# An antibody interface on a Brassicaceae alpha crystallin domain

The target is an alpha crystallin/Hsp20 domain from Brassicaceae, a fold characteristic of small heat shock proteins. Its site spans strands near both ends of the sequence, adjoining loops and a short helix, and mixes hydrophobic with charged side chains.

Target sequence: MAYESKQLPDGKLYVRVDMPGVPSDNFTVSVTNGRVKVTGEAPAVGHDSSGRFYSGDVAMLSTPVDIPSHRIKTITKNGVTGLLIPPF

Starting antibody Fv: VH: EVQLVESGGGLVQPGGSLRLSCVASGLTISDYVMSWVRQAPGKGLEWVSAISAGSGSTYYSDSVKGRFTISRDSSMNTLYLQMDSLRVEDTAVYFCARGAEYYDDGGPRDSLAPDYWGQGTLVTVSS VL: QSVVTQPPSVSAAPGQKVTISCSGGSFEFELADVSWYQQLPGTAPKLLIYDDNKRPSGIPDRFSGSKSGTSATLDITGLQTGDEADYYCGTLDDDLTNGVFGGGTKLTVL

Structure prediction before any mutation:
């Protein structure tokens, strides 16, 4: 699972995660103990195989903080998911 | 009551320098993203520079990078813009602005979106 | 430069509704927050909308914002002659590093 991150001027963290085939309603994001974890499932389509599952840590915050998922802004488009993680 | 008061504008020749000041009251500037935004006569708003809350990381538009320096003095509660190698295109009213503060309870977020603006100070670069 | 685009002018009669658009065209625009500003003649800009659709205290609910896809909008209902001003959208550039404003929209109340 490819990803990249960038600290923004307003203190937010931008994370971009490649999860080809994952619909916008078929992923989760969590920040627990400073770990930014993303999961996603690309279901099987047509003549495809059994689908794909993505899971991994995409960032580690300097402070072991929990951030509720509803405070994390997300956009999924064309197999790419962007995250904005608020400052803590 | 929050106030931002800019000063230091004036008439300067191309290649010259000016230092703008923005004295804040009713807020501690190091708690906020602080910005300079300019507006050339009869033109729209142009973001110029910002300094992040806490860490004080600095950011510049491409049009001013390398020529302008944003800074702050927490003891004076004052934001500065040092403008060097000034050009005619830098002629504008310069506004000091405060970004919204992020609250842990889900209130307004700290951002580059200014929620309080000073009245501005005019910089005219002309021979 | 990834410029956000606004119409240069809009107009409507008192009591009517106008919609002002702000188009970015990028993935990063869809993710970034959009703010809206009113600038009355001879004054500093005033924040109307932040975080795409939220109003700061003291802004009446006849001002509303929304964002869908690569476009954000400011709606003003119940137009008053005092609403005649320039309106700007603000957001981040495609690098999410620098602030950027739209070119502004002049609202005329006829």
């Amino acid at each position: 699972m490819a990803y990249e991150s960038k600290q923004l001027p307003d203190g937010k963290l931008y994370v971009r995660v490649d999860m080809p085939g994952v619909p916008s309603d078929n992923f989760t994001v969590s920040v627990t103990n400073g770990r930014v974890k993303v999961t996603g499932e690309a279901p099987a389509v047509g003549h495809d195989s059994s689908g794909r599952f993505y899971s991994g840590d995409v960032a580690m915050l300097s402070t072991p903080v929990d951030i509720p998922s509803h405070r994390i802004k997300t956009i999924t488009k064309n197999g790419v998911t962007g995250l904005l993680i608020p400052p803590f | 009551e929050v106030q931002l008061v800019e000063s230091g504008g004036g008439l300067v020749q191309p290649g010259g320098s000016l230092r703008l000041s923005c004295v804040a009251s009713g807020l501690t500037i190091s708690d906020y993203v602080m910005s300079w935004v300019r507006q050339a006569p009869g033109k729209g708003l142009e973001w110029v520079s910002a300094i992040s809350a806490g860490s004080g990381s600095t950011y510049y538009s491409d049009s001013v990078k390398g020529r302008f320096t944003i800074s702050r003095d927490s003891s004076m509660n004052t934001l500065y813009l040092q403008m060097d190698s000034l050009r005619v295109e830098d002629t504008a009213v310069y506004f000091c602005a405060r970004g919204a503060e992020y609250y842990d309870d889900g209130g307004p977020r700290d951002s580059l979106a200014p929620d309080y603006w000073g009245q501005g100070t005019l910089v005219t670069v002309s021979s | 430069q990834s410029v956000v685009t606004q119409p240069p002018s809009v107009s409507a009669a008192p009591g009517q509704k106008v919609t002002i658009s702000c188009s970015g065209g990028s993935f990063e625009f869809e993710l970034a927050d959009v703010s809206w500003y009113q600038q009355l003649p001879g004054t500093a800009p005033k924040l109307l909308i932040y975080d795409d659709n939220k109003r700061p205290s003291g802004i009446p609910d006849r001002f509303s914002g929304s964002k869908s896809g690569t476009s954000a909008t400011l709606d003003i209902t119940g137009l008053q002659t005092g609403d005649e001003a320039d309106y700007y959208c603000g957001t981040l550039d495609d690098d999410l590093t620098n602030g950027v404003f739209g070119g502004g929209t002049k609202l005329t109340v006829l």

All structures and binding effects described here are predicted by computation, not measured. Numbering runs sequentially along each chain, and residues without a heavy-chain or light-chain label belong to the target. Each variant is built on, and compared with, the best design so far, called the working design.

## CDR-L1 and the basic side chains

The first variant makes light-chain substitutions F to L at position 27, which packs against I75, K77, V80 and G82, and L to F at position 92, which has no stable target contact. Predicted affinity rises, and both enter the working design. The leucine keeps K77 and V80, the phenylalanine makes no lasting contact, and light-chain E28 settles against Y14. A smaller residue at 27 may let CDR-L1 seat better, but neither substitution is isolated.

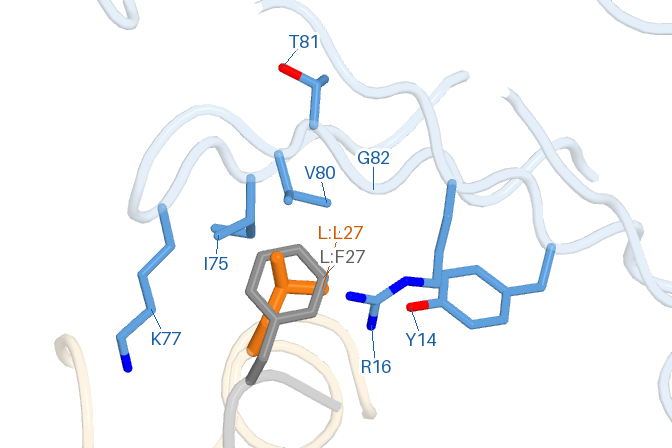
Light-chain F to L at position 27 near I75, K77 and V80, with the old side chain gray, the new one orange and target residues blue. The close-ups each come from a single predicted structure, whose polar contacts are dashed; the text counts only contacts that most of the models share.

Next, heavy-chain G to F at position 106, which grazes R71, accompanies light-chain E to Y at position 30, which contacts I75 and forms a salt bridge with K77. The pair is expected to hurt and is dropped. The phenylalanine reaches P68 and R71, but the tyrosine only brushes K73. Losing the salt bridge may outweigh the added packing.

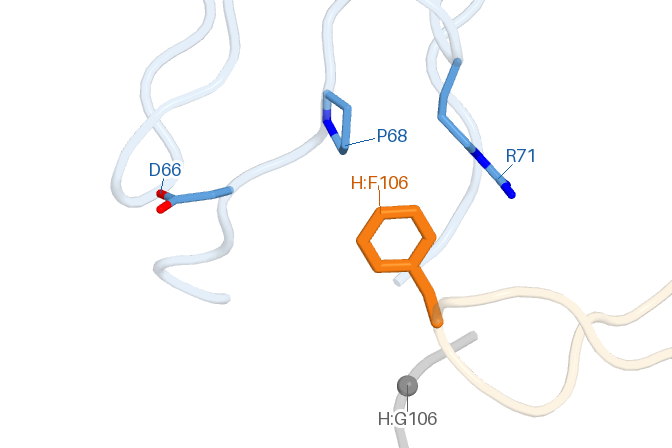
Heavy-chain G to F at position 106 near P68 and R71, with the old binder overlaid on the new pose.

Heavy-chain Y to W at position 59, against P9, is combined with light-chain S to Q at position 26, at the edge of K77, and D to Y at position 33, which pairs with K12 and K73. The variant is far inferior by the score and has no reliable pose. Removing an acid between two lysines is one plausible cause.

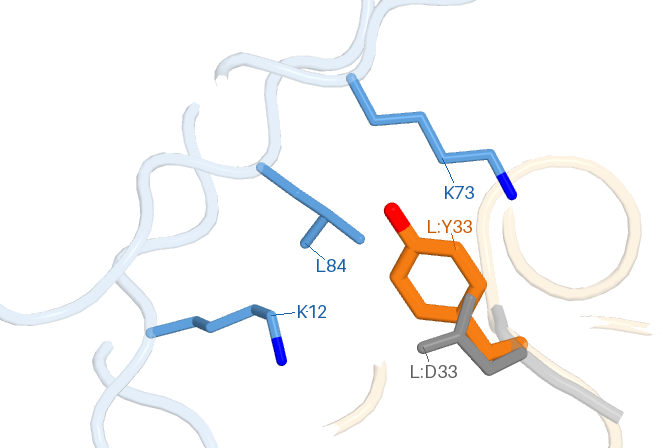
Light-chain D to Y at position 33 near K12, K73 and L84.

## CDR-L3 and the target segment from K6 to D10

Heavy-chain G to F at position 106, beside R71, returns with light-chain L to M at position 96, which rests on L8 and Y14. Predicted affinity rises sharply, and both are carried forward. The phenylalanine again covers P68 and R71, while the methionine adds L84, perhaps because its flexible side chain reaches further across the hydrophobic patch. Heavy-chain Y59 gains packing on Q7 and L8 and a hydrogen bond to the Q7 backbone, although light-chain T97 loses its bond to K6. The gain belongs to the pair.

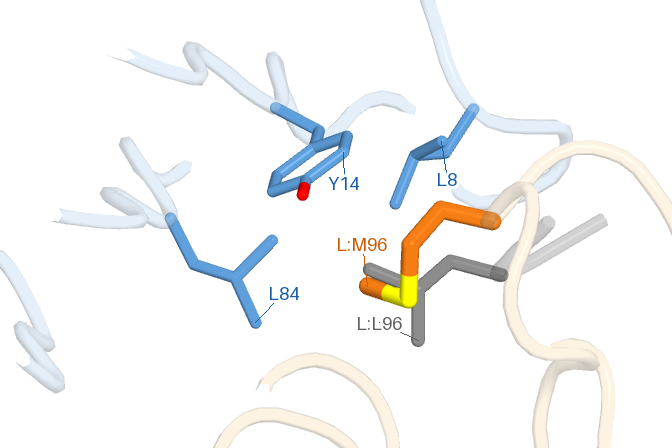
Light-chain L to M at position 96 among L8, Y14 and L84.

Two heavy-chain substitutions follow: V to L at position 33, lightly touching P9 and D10, and Y to E at position 59, which lies along Q7 to P9 and hydrogen-bonds to the backbone. They are predicted to destabilize the complex strongly and are discarded. The leucine packs more closely, but the glutamate retains only P9, suggesting that this stretch needs the tyrosine's ring and hydroxyl.

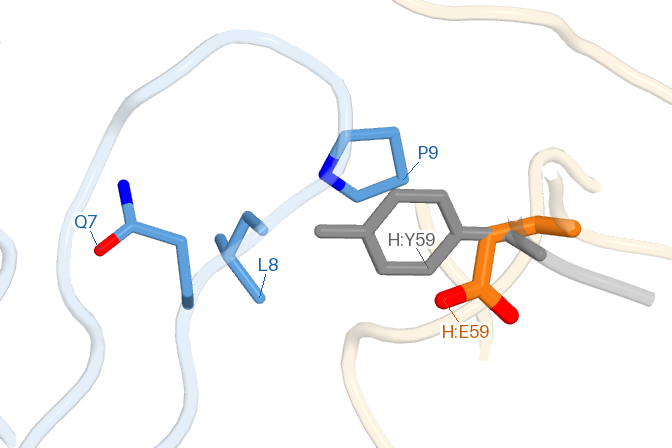
Heavy-chain Y to E at position 59 beside Q7, L8 and P9.

Heavy-chain L to I at position 112, marginally contacting P9 and D10, joins light-chain D to Y at position 33, the partner of K12, and L to P at position 31. That leucine nestles among Y14, K73, T74, I75, G82 and L84, with a backbone hydrogen bond to K73. Predicted affinity falls steeply, and no dependable pose emerges. Proline could disturb both the packing and the backbone bond, though the lost salt bridge may also matter.

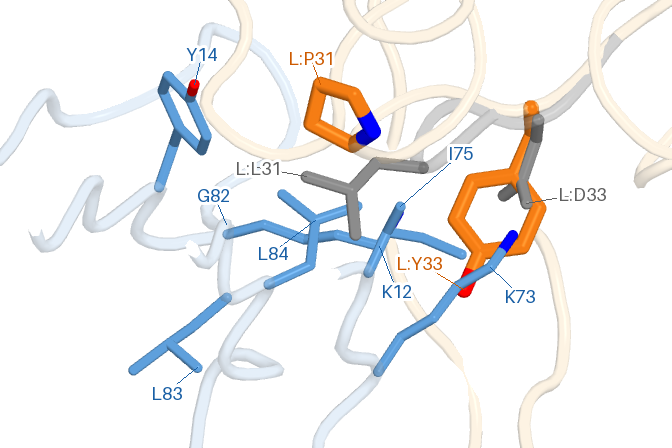
Light-chain L to P at position 31 and D to Y at position 33, overlaid on the earlier pose near K12, Y14 and K73.

Heavy-chain D to F at position 110, against D10, is paired with light-chain D to E at position 95, whose backbone bonds to K6. Predicted affinity is essentially unchanged, so the working design stays. The phenylalanine only skims D10, and the bond to K6 persists, as suits a contact made by the main chain.

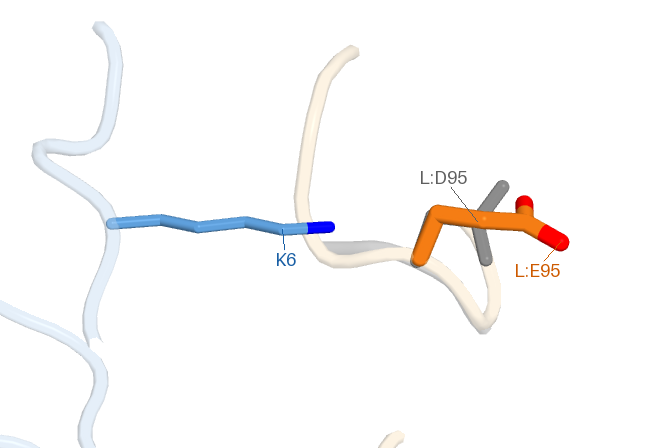
Light-chain D to E at position 95 beside K6.

Two light-chain reversions come next: L to F at position 27, now on I75, K77 and V80, and F to L at position 92, now on L8, P9 and D10. The result is far inferior by the score. Position 27 regains G82, but the leucine at 92 hardly reaches L8, and heavy-chain Y59 loses Q7. The aromatic ring at 92 probably fills space that leucine cannot, although position 27 may share the blame.

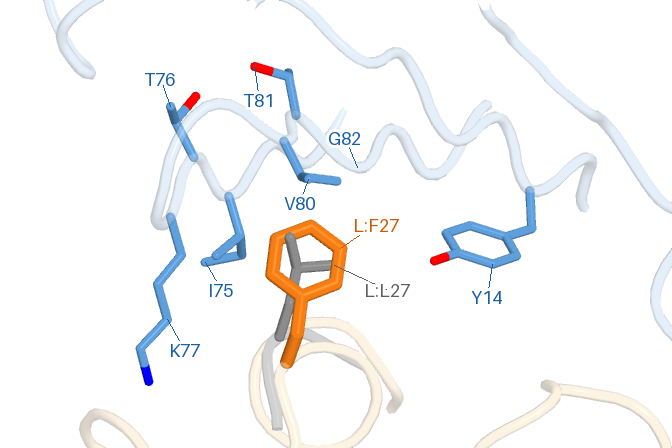
Light-chain L to F at position 27 near I75, K77, V80 and G82.

## The strands around Y14 and the helix at R71

Heavy-chain R to P at position 109, which lies on P87 near the like-charged R71, comes with light-chain S to A at position 26, grazing K77, and E to P at position 28, which packs against and hydrogen-bonds to Y14. The set is expected to hurt badly, and its pose is uncertain. Two prolines may distort the loops, outweighing any relief of charge repulsion.

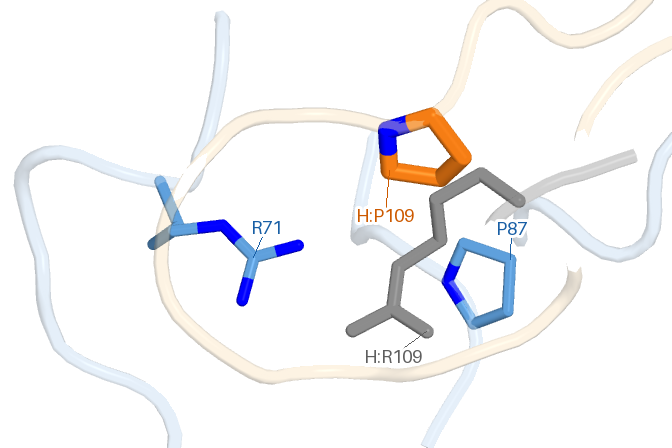
Heavy-chain R to P at position 109 near R71 and P87.

Another variant makes three light-chain substitutions: L to F at position 27, on I75, K77 and V80; L to W at position 31, in the pocket between Y14 and I75; and D to T at position 52, just touching K73. Predicted affinity falls heavily, with no trustworthy pose. Two larger rings may overcrowd CDR-L1 against the strands.

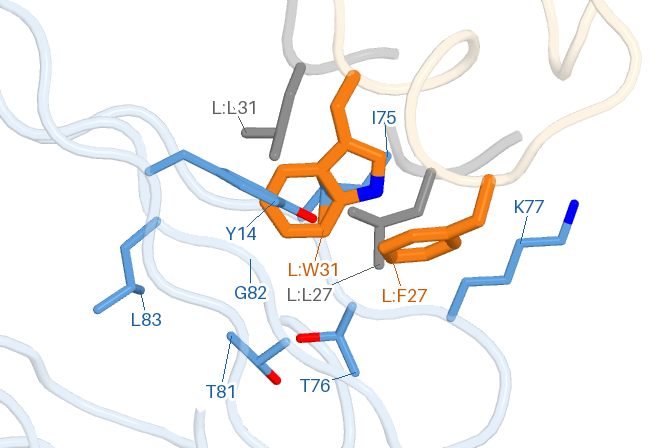
Light-chain L to W at position 31 and L to F at position 27 near Y14, I75 and K77.

Heavy-chain F to W at position 106, on P68 and R71, is tested with light-chain L to F at position 31, in the same pocket by Y14. These are predicted to destabilize the complex severely, and placement is again unresolved. The pocket may be too tight for a ring, but the tryptophan's effect cannot be separated.

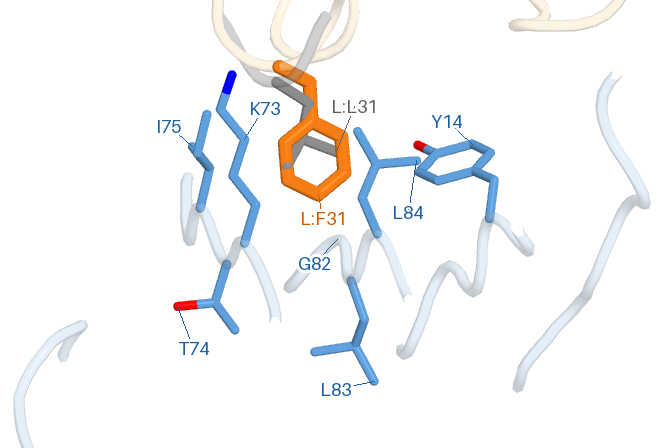
Light-chain L to F at position 31 among Y14, K73, I75 and L84.

Heavy-chain F to S at position 106, on P68 and R71, accompanies light-chain L to F at position 27, on I75, K77 and V80. This variant is much inferior by the score. The serine trades packing for a hydrogen bond to R71. As in the double reversion, the phenylalanine adds G82 while heavy-chain Y59 loses Q7, hinting that bulk at 27 shifts the whole Fv.

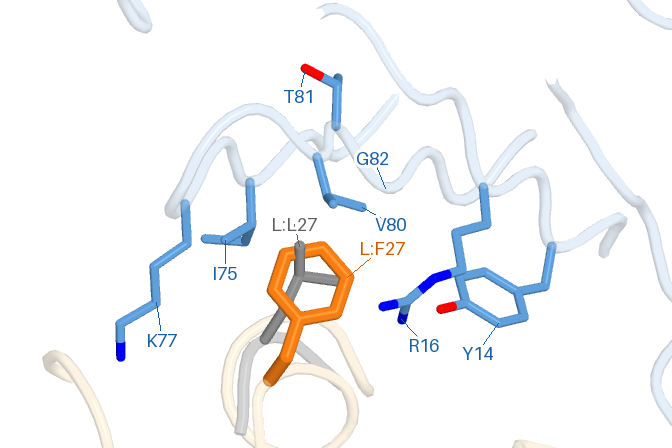
Light-chain L to F at position 27 near Y14, I75, K77 and V80.

Light-chain L to Y at position 31, between Y14 and I75, is combined with light-chain M to L at position 96, on L8, Y14 and L84. A large fall in predicted affinity follows, without a credible pose. Earlier designs dock with leucine at 96, so the tyrosine is the likelier cause.

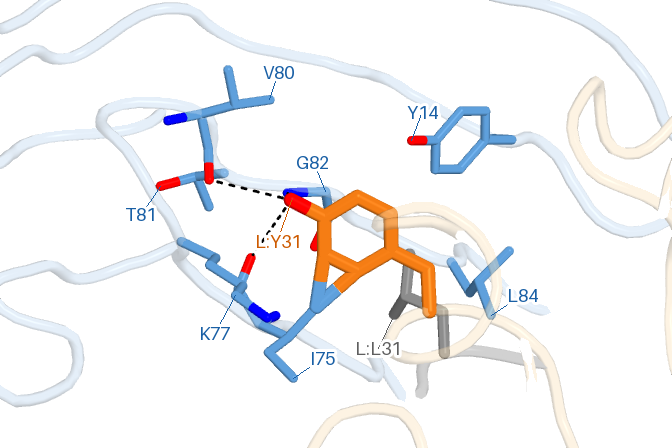
Light-chain L to Y at position 31 near Y14, I75 and L84.

## Heavy-chain contacts at P9, R71 and F88

Three heavy-chain substitutions are made together: V to I at position 33, loosely against P9 and D10; S to N at position 52, brushing P9; and D to N at position 104, which forms a salt bridge with R71. They are expected to hurt considerably and are not kept. The isoleucine packs on D10 and the asparagine at 52 bonds to the P9 backbone. However, the salt bridge disappears and heavy-chain Y59 loses its packing on Q7 and L8 and its bond to Q7, which probably costs more.

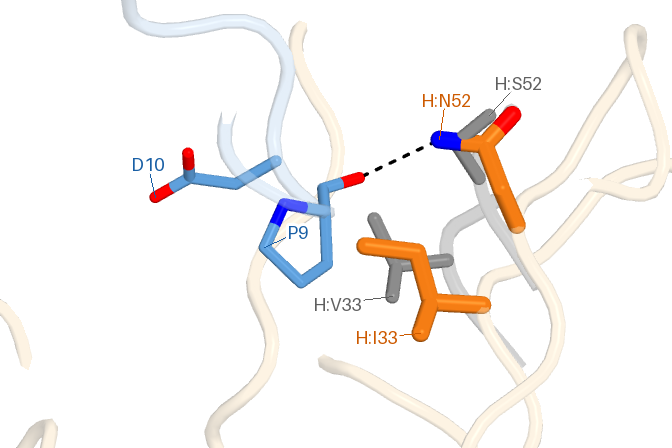
Heavy-chain V to I at position 33 and S to N at position 52 beside P9 and D10.

Heavy-chain F to S at position 106, on P68 and R71, joins light-chain E to D at position 28, bonded to Y14, and M to D at position 96, on L8, Y14 and L84. Predicted affinity falls markedly, and the Fv finds no convincing position. Placing a charge on that hydrophobic patch is likely costly.

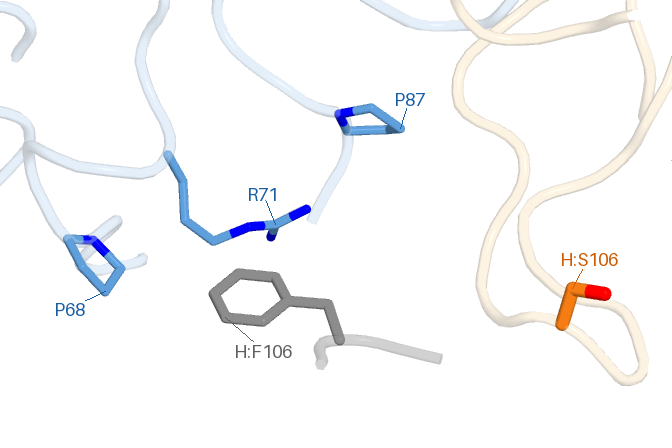
Heavy-chain F to S at position 106, overlaid on the earlier pose near P68, R71 and P87.

Three heavy-chain CDR-H3 residues without stable target contacts are then replaced: A to L at position 100, E to Q at position 101 and G to V at position 107. The set is predicted to stabilize the complex and enters the working design. Only the valine meets the target, at F88. Heavy-chain P108 also gains F88, and heavy-chain R109 packs on P86 and bonds to the F88 backbone, while heavy-chain F106 loses its packing on R71. The loop appears to resettle onto the target's C-terminus, though no single substitution can be credited.

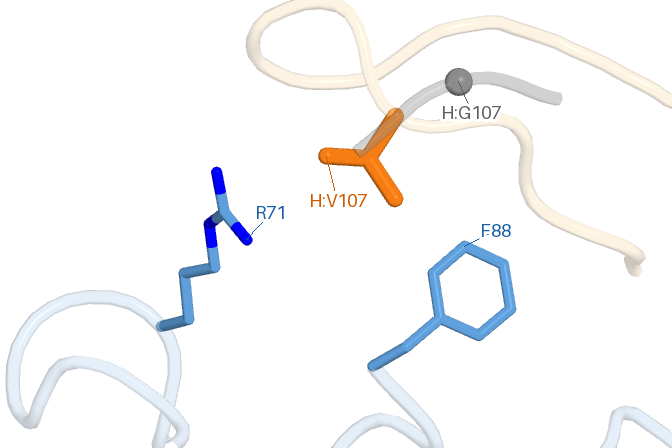
Heavy-chain G to V at position 107 near R71 and F88.

Heavy-chain S to Q at position 52, on P9, and Y to D at position 59, along Q7 to P9, are combined with light-chain L to P at position 31, in the pocket by Y14. The variant is far inferior by the score and lacks a reliable pose, plausibly because it removes two broad contacts at once.

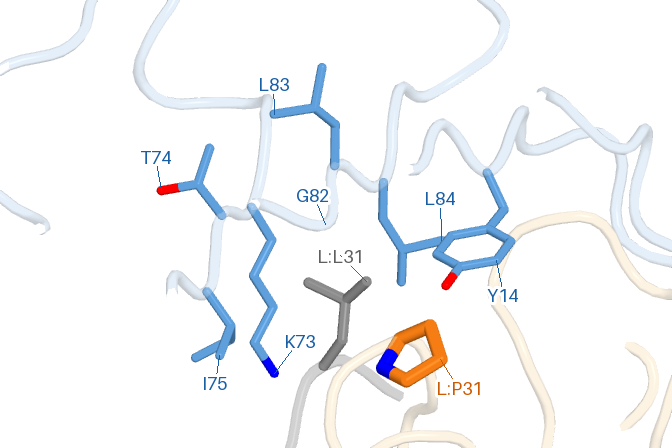
Light-chain L to P at position 31, overlaid on the earlier pose near Y14, K73, I75 and L84.

## The interface as a whole

The best design carries heavy-chain L100, Q101, F106 and V107 and light-chain L27, F92 and M96. It is far superior to the start by the score, and its interface is predicted with confidence.

Final Fv: VH: EVQLVESGGGLVQPGGSLRLSCVASGLTISDYVMSWVRQAPGKGLEWVSAISAGSGSTYYSDSVKGRFTISRDSSMNTLYLQMDSLRVEDTAVYFCARGLQYYDDFVPRDSLAPDYWGQGTLVTVSS VL: QSVVTQPPSVSAAPGQKVTISCSGGSLEFELADVSWYQQLPGTAPKLLIYDDNKRPSGIPDRFSGSKSGTSATLDITGLQTGDEADYYCGTFDDDMTNGVFGGGTKLTVL

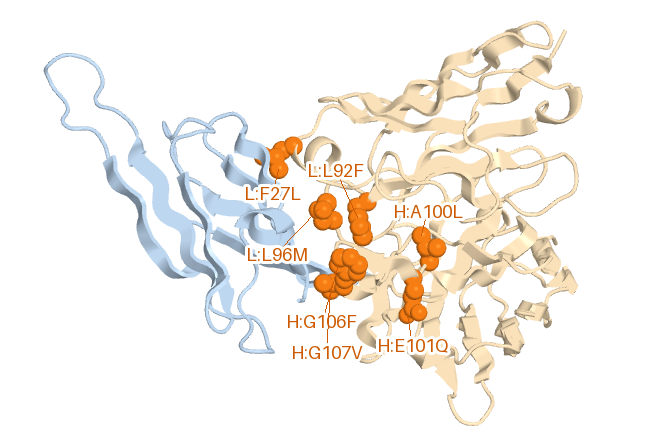
The final complex, with the target pale blue, the binder pale orange and side chains differing from the start as orange spheres.

The predictions favor compact aliphatic residues on the target's strands: light-chain L31 between Y14, I75 and L84, and light-chain L27 on I75, K77 and V80. Flexible light-chain M96 bridges L8, Y14 and L84. Aromatic rings suit the stretch from Q7 to D10, through light-chain F92 and heavy-chain Y59, whose hydroxyl can bond to the backbone. Small nonpolar heavy-chain V107 and P108 cover F88.

Around this core, acids meet the target's basic residues: light-chain E28 with R16, light-chain E30 with K77, light-chain D33 with K12, and heavy-chain D105 with R71.

Although every variant changes several positions, the predictions argue against rings at light-chain 27 or 31, prolines in CDR-L1, acids at heavy-chain 59 or light-chain 96, and removal of the acids that form salt bridges.